Reading an antibody interface with Helicobacter holo-[acyl-carrier-protein] synthase

The target is Helicobacter holo-[acyl-carrier-protein] synthase: MEIGVDIVSIFRIKKILDKHADAFLKKFLSLEEIALTKYNPQTIAGFWAAKEACSKALGVGIGKHLSFLDIQLTKNHNNAPLITLINNKMEYFEIKNLKVSITHETEFAIAVVIAQ

The starting binder is an antibody Fv: VH: QVQLQQSGPRLVRPSQTLSLTCAISGDSASNDQYTYSWIRQSPSRGLEWLGRTDVIGIRLDDYAVSVKSRITVNPDTSRNQFTLQLNSVTPEDTALYYCARVREGPRPSEPPKEYWGQGTLVTVSS VL: QSALTQPASVSGSPGQSITISCTGTSSNIGNYDEVSWYQQHPDKAPKVLLYEVSKRLSGVSSRFSGSKSGNTASLTISGLQAEDQADYHCSSGAPNNQLVFGGGTKLTVL

Folding the sequences together gives this model.
């Protein structure tokens, strides 16, 4: 069982979003994930934090072995975030289960990911 | 005590590629939100923004329309530096070239920190 | 030609207030809050004084203030001092993530 945590400034995300819009979002989110954010900076910062926390739980960081787009966020029927790996990465990292929790305050988004 | 130190040729022939390097000391080029920029200055044109790269774990580039087809700005975090390449230069590219780096604070109440290199005078001439 | 228009020169005496104008269009200054002012002494790189129209960078004297009305941004220097003698440049954001500069203004302290 491995754990990763990340904290992201919502202000920094909003500045990049205001400047680059979809060019920014498409580099780390699928079209489905972009739709889930509804372009809300708090939600976008949370998704960024979740993907970074996931990379830390897997022990590699975003890079050669794991891209942002290998990590997929969805929501269940209770609107809680779900996280998984695509492109055969669940098997590559030998992961059976991923859990995520995301929260925001006024200035920051925080995410925790547990990999089993 | 962040410093940006520029290096590169001072004379380049027309049609060649101009390459300039900006080395950063006193701070890391990674782990935060940074904007890396190149600006040039000439007596006839004044200050002219050439391009920037925003780095926040991914890379987002913007280039001035006037040079967009010829320019590349490349961060190199492993060497703590970033470079300018400008292809197919003409005498109109003769200018004093500056690099700049901006570090964004995490809050609206924290002003950005901006650092400039010393400038490199580049002459494009036969 | 510069996208933003600044007077070529301005002069004032120590202790006076002076204002440097920077006029663009609705496509830059008029619609963008990304407006900055730079001070440049001879043989030195420019130094940012103000960003986002009126916000001062850390360590910049409160004698420097900025404002914008319509398509014109203004830098005001109060209590003019000899060391304020320099070139002053403005910049503005523009569509498609462009940044444009004014032609610069030479300030002479008499």
């Amino acid at each position: 069982m491995e754990i990763g945590v990340d904290i992201v400034s919502i202000f920094r995300i909003k500045k990049i979003l205001d400047k680059h819009a979809d060019a920014f979002l498409k580099k780390f989110l699928s079209l489905e994930e972009i739709a889930l954010t509804k372009y809300n900076p708090q939600t976008i910062a949370g998704f960024w934090a979740a993907k970074e926390a996931c990379s830390k739980a897997l022990g590699v960081g975003i890079g050669k072995h794991l891209s942002f787009l290998d990590i997929q966020l969805t929501k269940n029927h209770n609107n809680a975030p779900l996280i998984t790996l695509i492109n055969n990465k669940m098997e590559y990292f030998e992961i059976k289960n991923l859990k995520v929790s995301i929260t925001h305050e006024t200035e920051f988004a925080i995410a925790v990911v547990i990999a089993q | 005590q962040v410093q940006l130190q520029q290096s590169g040729p001072r004379l380049v022939r027309p049609s060649q590629t101009l390459s300039l390097t900006c080395a950063i000391s006193g701070d890391s080029a990674s782990n935060d939100q940074y904007t890396y920029s190149w600006i040039r200055q000439s007596p006839s044109r004044g200050l002219e923004w050439l391009g920037r790269t925003d780095v926040i774990g991914i890379r987002l580039d913007d280039y001035a329309v006037s040079v967009k087809s010829r320019i590349t700005v490349n961060p190199d975090t492993s060497r703590n530096q970033f470079t300018l390449q400008l292809n197919s230069v003409t005498p109109e590219d003769t200018a004093l070239y500056y690099c700049a780096r901006v570090r964004e604070g995490p809050r609206p109440s924290e002003p950005p920190k901006e650092y400039w290199g010393q400038g490199t005078l580049v002459t494009v001439s036969s | 030609q510069s996208a933003l228009t600044q007077p070529a020169s301005v002069s004032g005496s120590p202790g006076q207030s002076i204002t440097i104008s920077c006029t663009g269009t609705s496509s830059n200054i008029g619609n963008y809050d990304e407006v900055s002012w730079y001070q440049q002494h001879p043989d030195k790189a420019p130094k940012v004084l103000l960003y986002e129209v009126s916000k001062r960078l850390s360590g910049v004297s409160s004698r420097f203030s900025g404002s914008k009305s319509g398509n014109t941004a203004s830098l005001t220097i109060s209590g003019l001092q000899a060391e304020d003698q320099a070139d002053y440049h403005c910049s503005s954001g523009a569509p498609n993530n462009q940044l444009v500069f004014g032609g610069g203004t030479k300030l002479t302290v008499l």

The target's site is mostly helical. It mixes positive charges (R12, K15, K19, K27) with H20 and hydrophobic residues (F11, I16, A23, F24, W48, F68), while strands supply S9 and F108 and a loop supplies E107. Numbering is sequential along each chain.

All structures and binding effects here are computed estimates, which experiments would have to confirm. Each trial mutates the reference, the best design so far, and is compared with it.

What happens with heavy-chain I58M? This CDR-H2 isoleucine rests against target F24, K27, W48 and F68. The variant scores about level with the start in the prediction and is not kept. Methionine trades target F24 for F28, and heavy-chain R59 loses its backbone hydrogen bond to target K27. The patch seems to tolerate another hydrophobic shape.

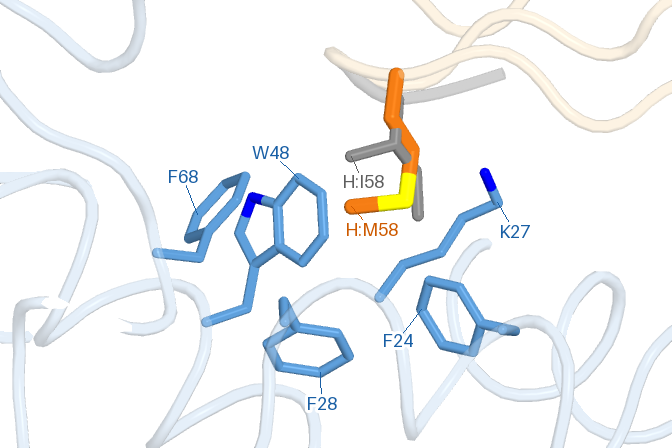
Heavy-chain I58M, with the old side chain gray, the new one orange, and target F24, K27, F28, W48 and F68 blue. Each close-up shows one of several predicted models, with close polar atoms joined by dashes; only those that persist from model to model count as bonds in the text.

How about heavy-chain D54S+L60S? In CDR-H2, D54 touches target I16, forms a salt bridge with K19 and hydrogen-bonds to H20, while L60 lies against target H20, F24 and K27. The pair is predicted to weaken binding greatly. The model cannot place this variant reliably. Lost charge and lost bulk are both plausible causes, which this trial cannot separate.

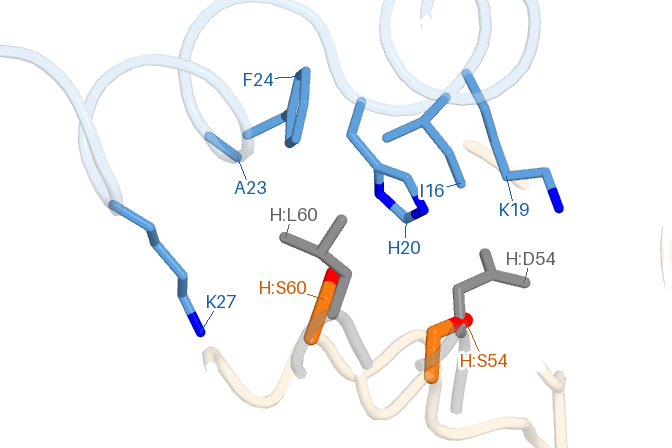
Heavy-chain D54S+L60S laid onto the reference pose, near target I16, K19, H20, F24 and K27.

What does heavy-chain E104Y do? The CDR-H3 glutamate makes a salt bridge with target K15 and a backbone hydrogen bond to R12. Predicted binding hardly moves, so the reference stands. Tyrosine only grazes those residues, suggesting that this salt bridge is dispensable.

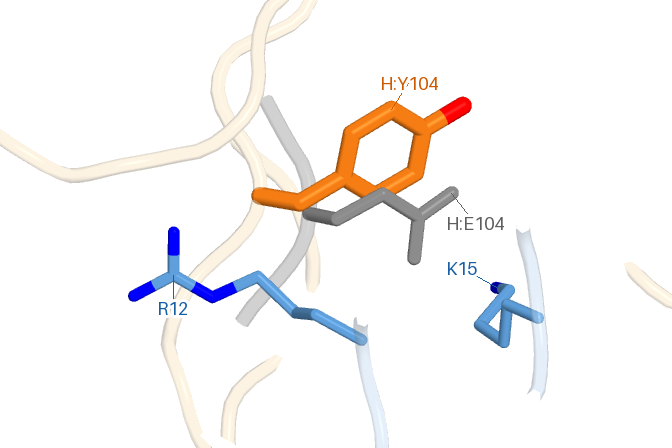
Heavy-chain E104Y beside target R12 and K15.

And heavy-chain P106L? This CDR-H3 proline touches target F108, and its backbone hydrogen-bonds to S9. Leucine comes out ahead in the prediction and joins the reference. The S9 bond survives and the F108 contact goes, so the contacts do not explain the gain. Perhaps the loop settles better without proline's rigid ring.

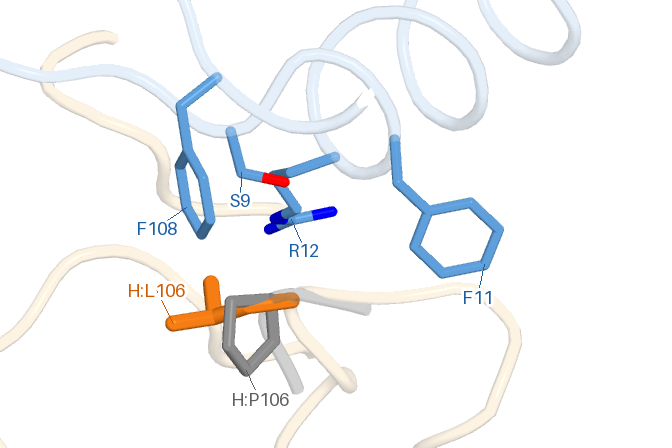
Heavy-chain P106L among target S9, F11, R12 and F108.

What follows from heavy-chain L106G? Leucine's steady contact is that backbone bond to target S9. The glycine variant is a far poorer predicted binder, and leucine stays. Since the bond persists, the cost may lie in glycine's flexibility, which makes a loop harder to hold in shape.

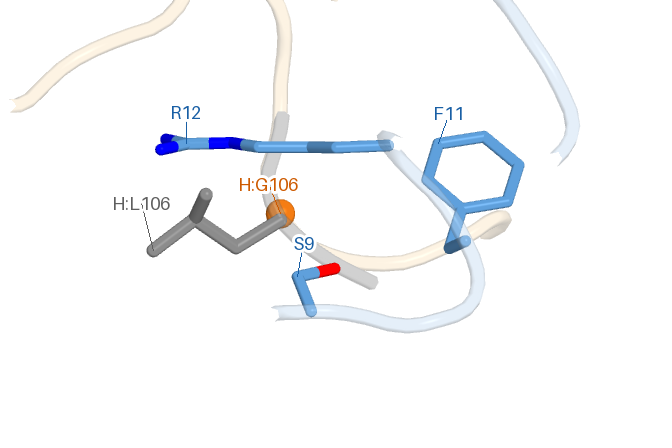
Heavy-chain L106G near target S9, F11 and R12.

Where does heavy-chain Y34L land? The CDR-H1 tyrosine just brushes target R12. The variant is about as likely to bind, by the model, and is set aside. Leucine makes no lasting contact with the target, consistent with a peripheral position.

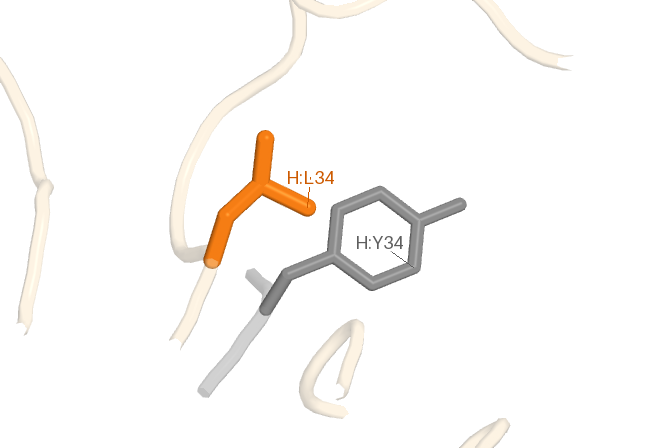
Heavy-chain Y34L, with no target residue close enough to draw.

What about heavy-chain G105D? This CDR-H3 glycine makes only glancing contact with target F11. The variant falls far behind in the prediction, with no dependable bound arrangement. The loop may need glycine's small size or unusual backbone angles, or it may not tolerate a charge here.

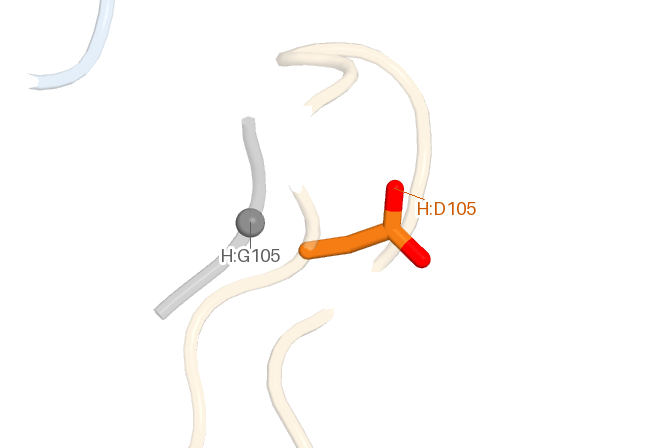
Heavy-chain G105D laid onto the reference pose, with no target residue near enough to show.

How does heavy-chain R52D + light-chain N97D fare? R52, in CDR-H2, sits near the like charge of target K19. N97, in CDR-L3, touches that lysine and hydrogen-bonds to its backbone. This variant is much less likely to bind, by the model, and its placement is uncertain. Acids beside a lysine look attractive on paper, but they might repel heavy-chain D54, which already pairs with it. Neither mutation can be blamed alone.

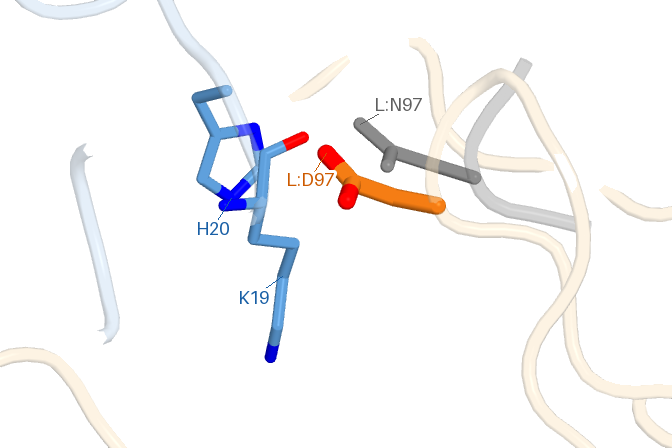
Light-chain N97D laid onto the reference pose, beside target K19 and H20.

What comes of heavy-chain L106T? The reference leucine bonds to target S9 through its backbone. The two designs tie, roughly, in the prediction, and leucine remains. Threonine keeps the bond and touches target F108. Taken with proline and glycine, this suggests that backbone behavior matters more here than hydrophobicity.

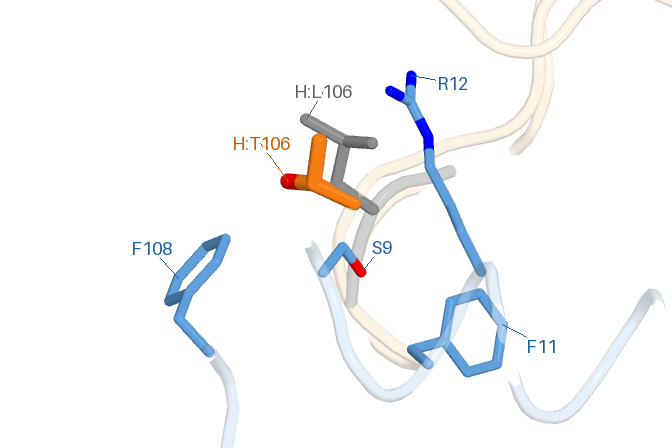
Heavy-chain L106T with target S9, F11, R12 and F108.

What does heavy-chain Q33L change? In the current reference, this CDR-H1 glutamine only skims target R12. The mutation is predicted to strengthen binding and is carried forward. Leucine settles against R12, probably along the hydrocarbon part of its side chain. Elsewhere, heavy-chain R52 and D54 now press against target K19, and heavy-chain L60 reaches target I16, hinting at a snugger fit overall.

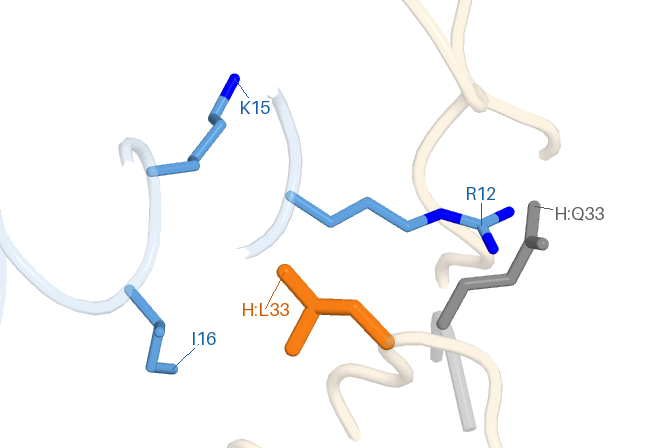
Heavy-chain Q33L near target R12, K15 and I16.

How does heavy-chain I56M compare? The CDR-H2 isoleucine now leans on target I16. Methionine scores far below the reference in predicted binding. It reaches target R12 and W48 as well as I16, but heavy-chain D32, D54 and L60 lose their packing against target R12, K19 and I16, respectively. The longer side chain may push its neighbors out of place.

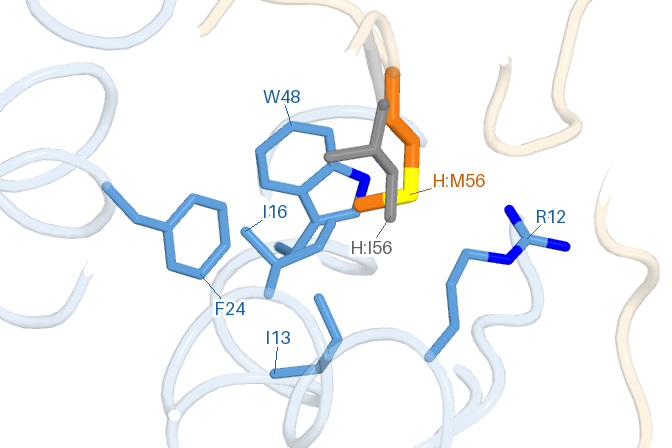
Heavy-chain I56M among target R12, I13, I16, F24 and W48.

What is the effect of heavy-chain L60N? The leucine spans target I16, H20, A23, F24 and K27. Asparagine makes a much poorer predicted binder, for which no trustworthy pose emerges. A polar amide is probably a bad match for this largely nonpolar surface, in line with the earlier pair containing L60S.

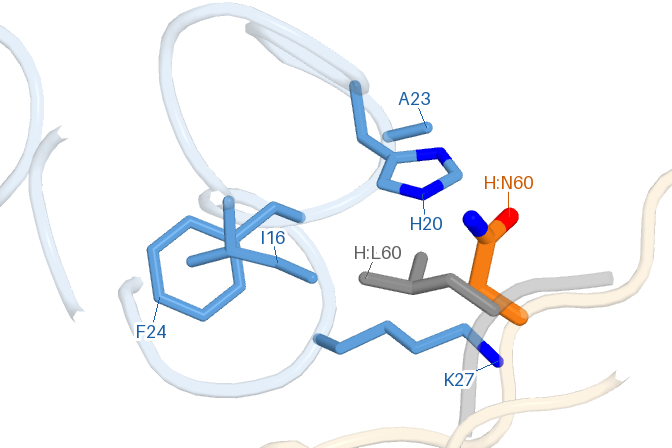
Heavy-chain L60N laid onto the reference pose, facing target I16, H20, A23, F24 and K27.

What happens with heavy-chain V55Y+E104Q? V55, in CDR-H2, has no stable target contact, while E104 touches target K15, pairs with its charge and makes a backbone bond to R12. The variant comes out ahead in the prediction, and both mutations enter the reference. Glutamine gives up the salt bridge, keeps the other contacts and adds target F11. Tyrosine stays clear of the target, and heavy-chain D54 loses its packing against target K19. The F11 contact may help, or tyrosine may support its loop, but neither mutation is tested alone.

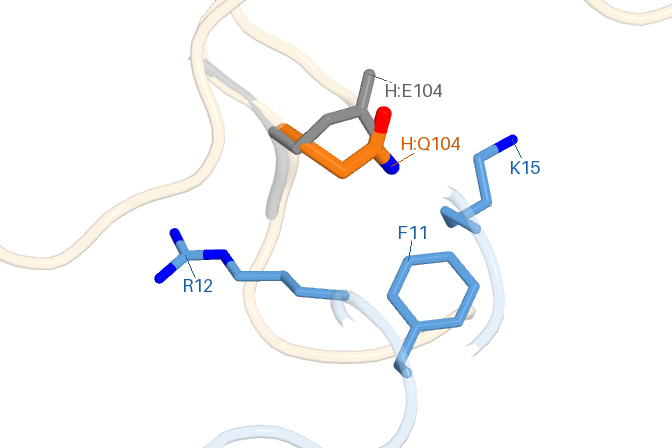
Heavy-chain E104Q beside target F11, R12 and K15.

And heavy-chain L33E? The leucine now lies against target R12 and I16. Glutamate is predicted to weaken binding sharply. It still touches R12 and adds a salt bridge there, but lets go of I16. Heavy-chain D32 and L60 also lose packing, though heavy-chain I56 gains target F24. With D32 already offering R12 a negative charge, nonpolar contact seems more useful here, which also fits leucine's lead over glutamine.

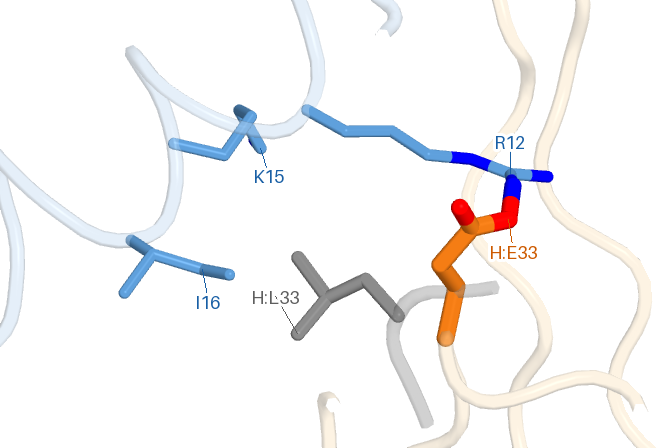
Heavy-chain L33E near target R12, K15 and I16.

Where does heavy-chain Q104D land? Glutamine touches target F11 and K15 and makes a backbone bond to R12. The aspartate variant is a poorer predicted binder. It forms a salt bridge with K15 but loses F11, while light-chain E52 loses its own bridge to K15 and heavy-chain I56 gains target W48. The shorter acid may simply swap one ion pair for another while surrendering packing.

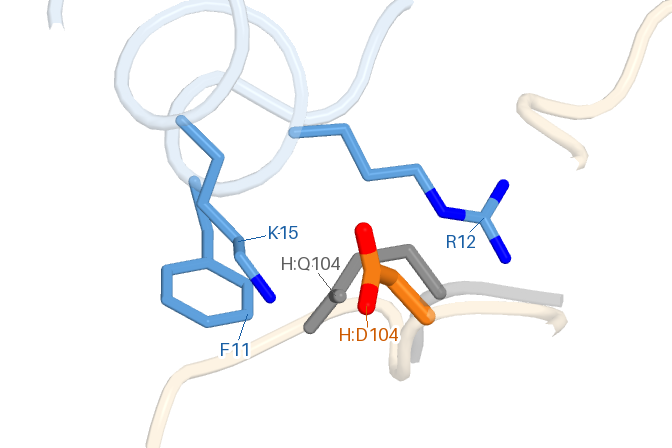
Heavy-chain Q104D with target F11, R12 and K15.

What does heavy-chain D54N do? The aspartate holds a salt bridge to target K19 and a hydrogen bond to H20. Asparagine comes out far behind in the prediction. It makes neither bond and merely brushes target I16 and H20. Heavy-chain R52 loses its packing against target K19, although heavy-chain D62 picks up a hydrogen bond to target H20. Since the two side chains are nearly the same size, the missing charge is the likely cause.

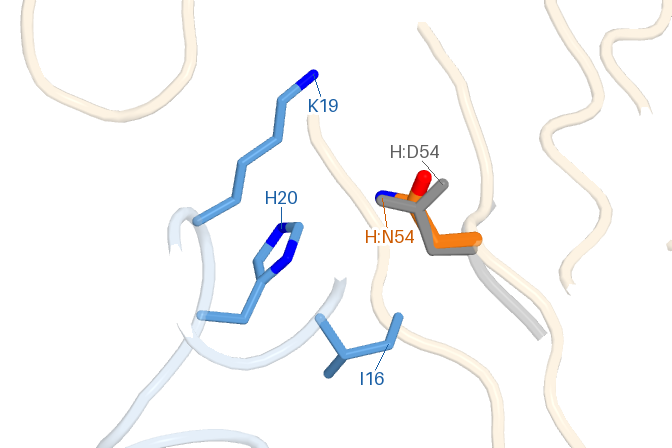
Heavy-chain D54N beside target I16, K19 and H20.

The best design overall carries heavy-chain Q33L+V55Y+E104Q+P106L and is a far better predicted binder than the start: VH: QVQLQQSGPRLVRPSQTLSLTCAISGDSASNDLYTYSWIRQSPSRGLEWLGRTDYIGIRLDDYAVSVKSRITVNPDTSRNQFTLQLNSVTPEDTALYYCARVRQGLRPSEPPKEYWGQGTLVTVSS VL: QSALTQPASVSGSPGQSITISCTGTSSNIGNYDEVSWYQQHPDKAPKVLLYEVSKRLSGVSSRFSGSKSGNTASLTISGLQAEDQADYHCSSGAPNNQLVFGGGTKLTVL

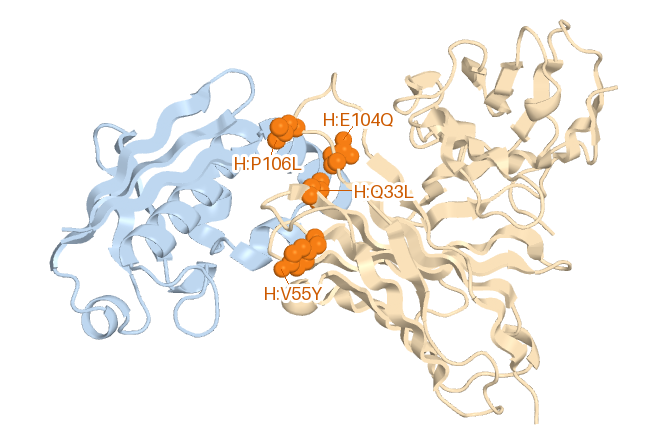
The whole final complex, with the target pale blue, the binder pale orange and the side chains that differ from the start as orange spheres.

What does this target want from a binder? The predictions favor hydrophobic coverage of its helical surface, with charges in particular places. In the confidently modelled final interface, heavy-chain L33 covers target R12 and I16, heavy-chain I56 meets I16, and heavy-chain I58 and L60 cover the surface around target F24 and K27. Methionine is tolerated at heavy-chain 58, but isoleucine is strongly preferred at 56.

The best-supported charge is heavy-chain D54, facing target K19 and H20. Heavy-chain D32, heavy-chain R107 and light-chain E52 pair with target R12, E107 and K15, respectively, though no trial mutates them. In heavy-chain CDR-H3, the predictions favor glycine at 105, leucine or threonine at 106, and glutamine at 104, introduced alongside Y55 in CDR-H2.

The heavy-chain changes to avoid are a small polar residue at 60, a neutral replacement for D54 and glycine at 106. The predictions also discourage adding acids just because the site is positive: every variant here that introduces one falls behind, even when it forms a new salt bridge.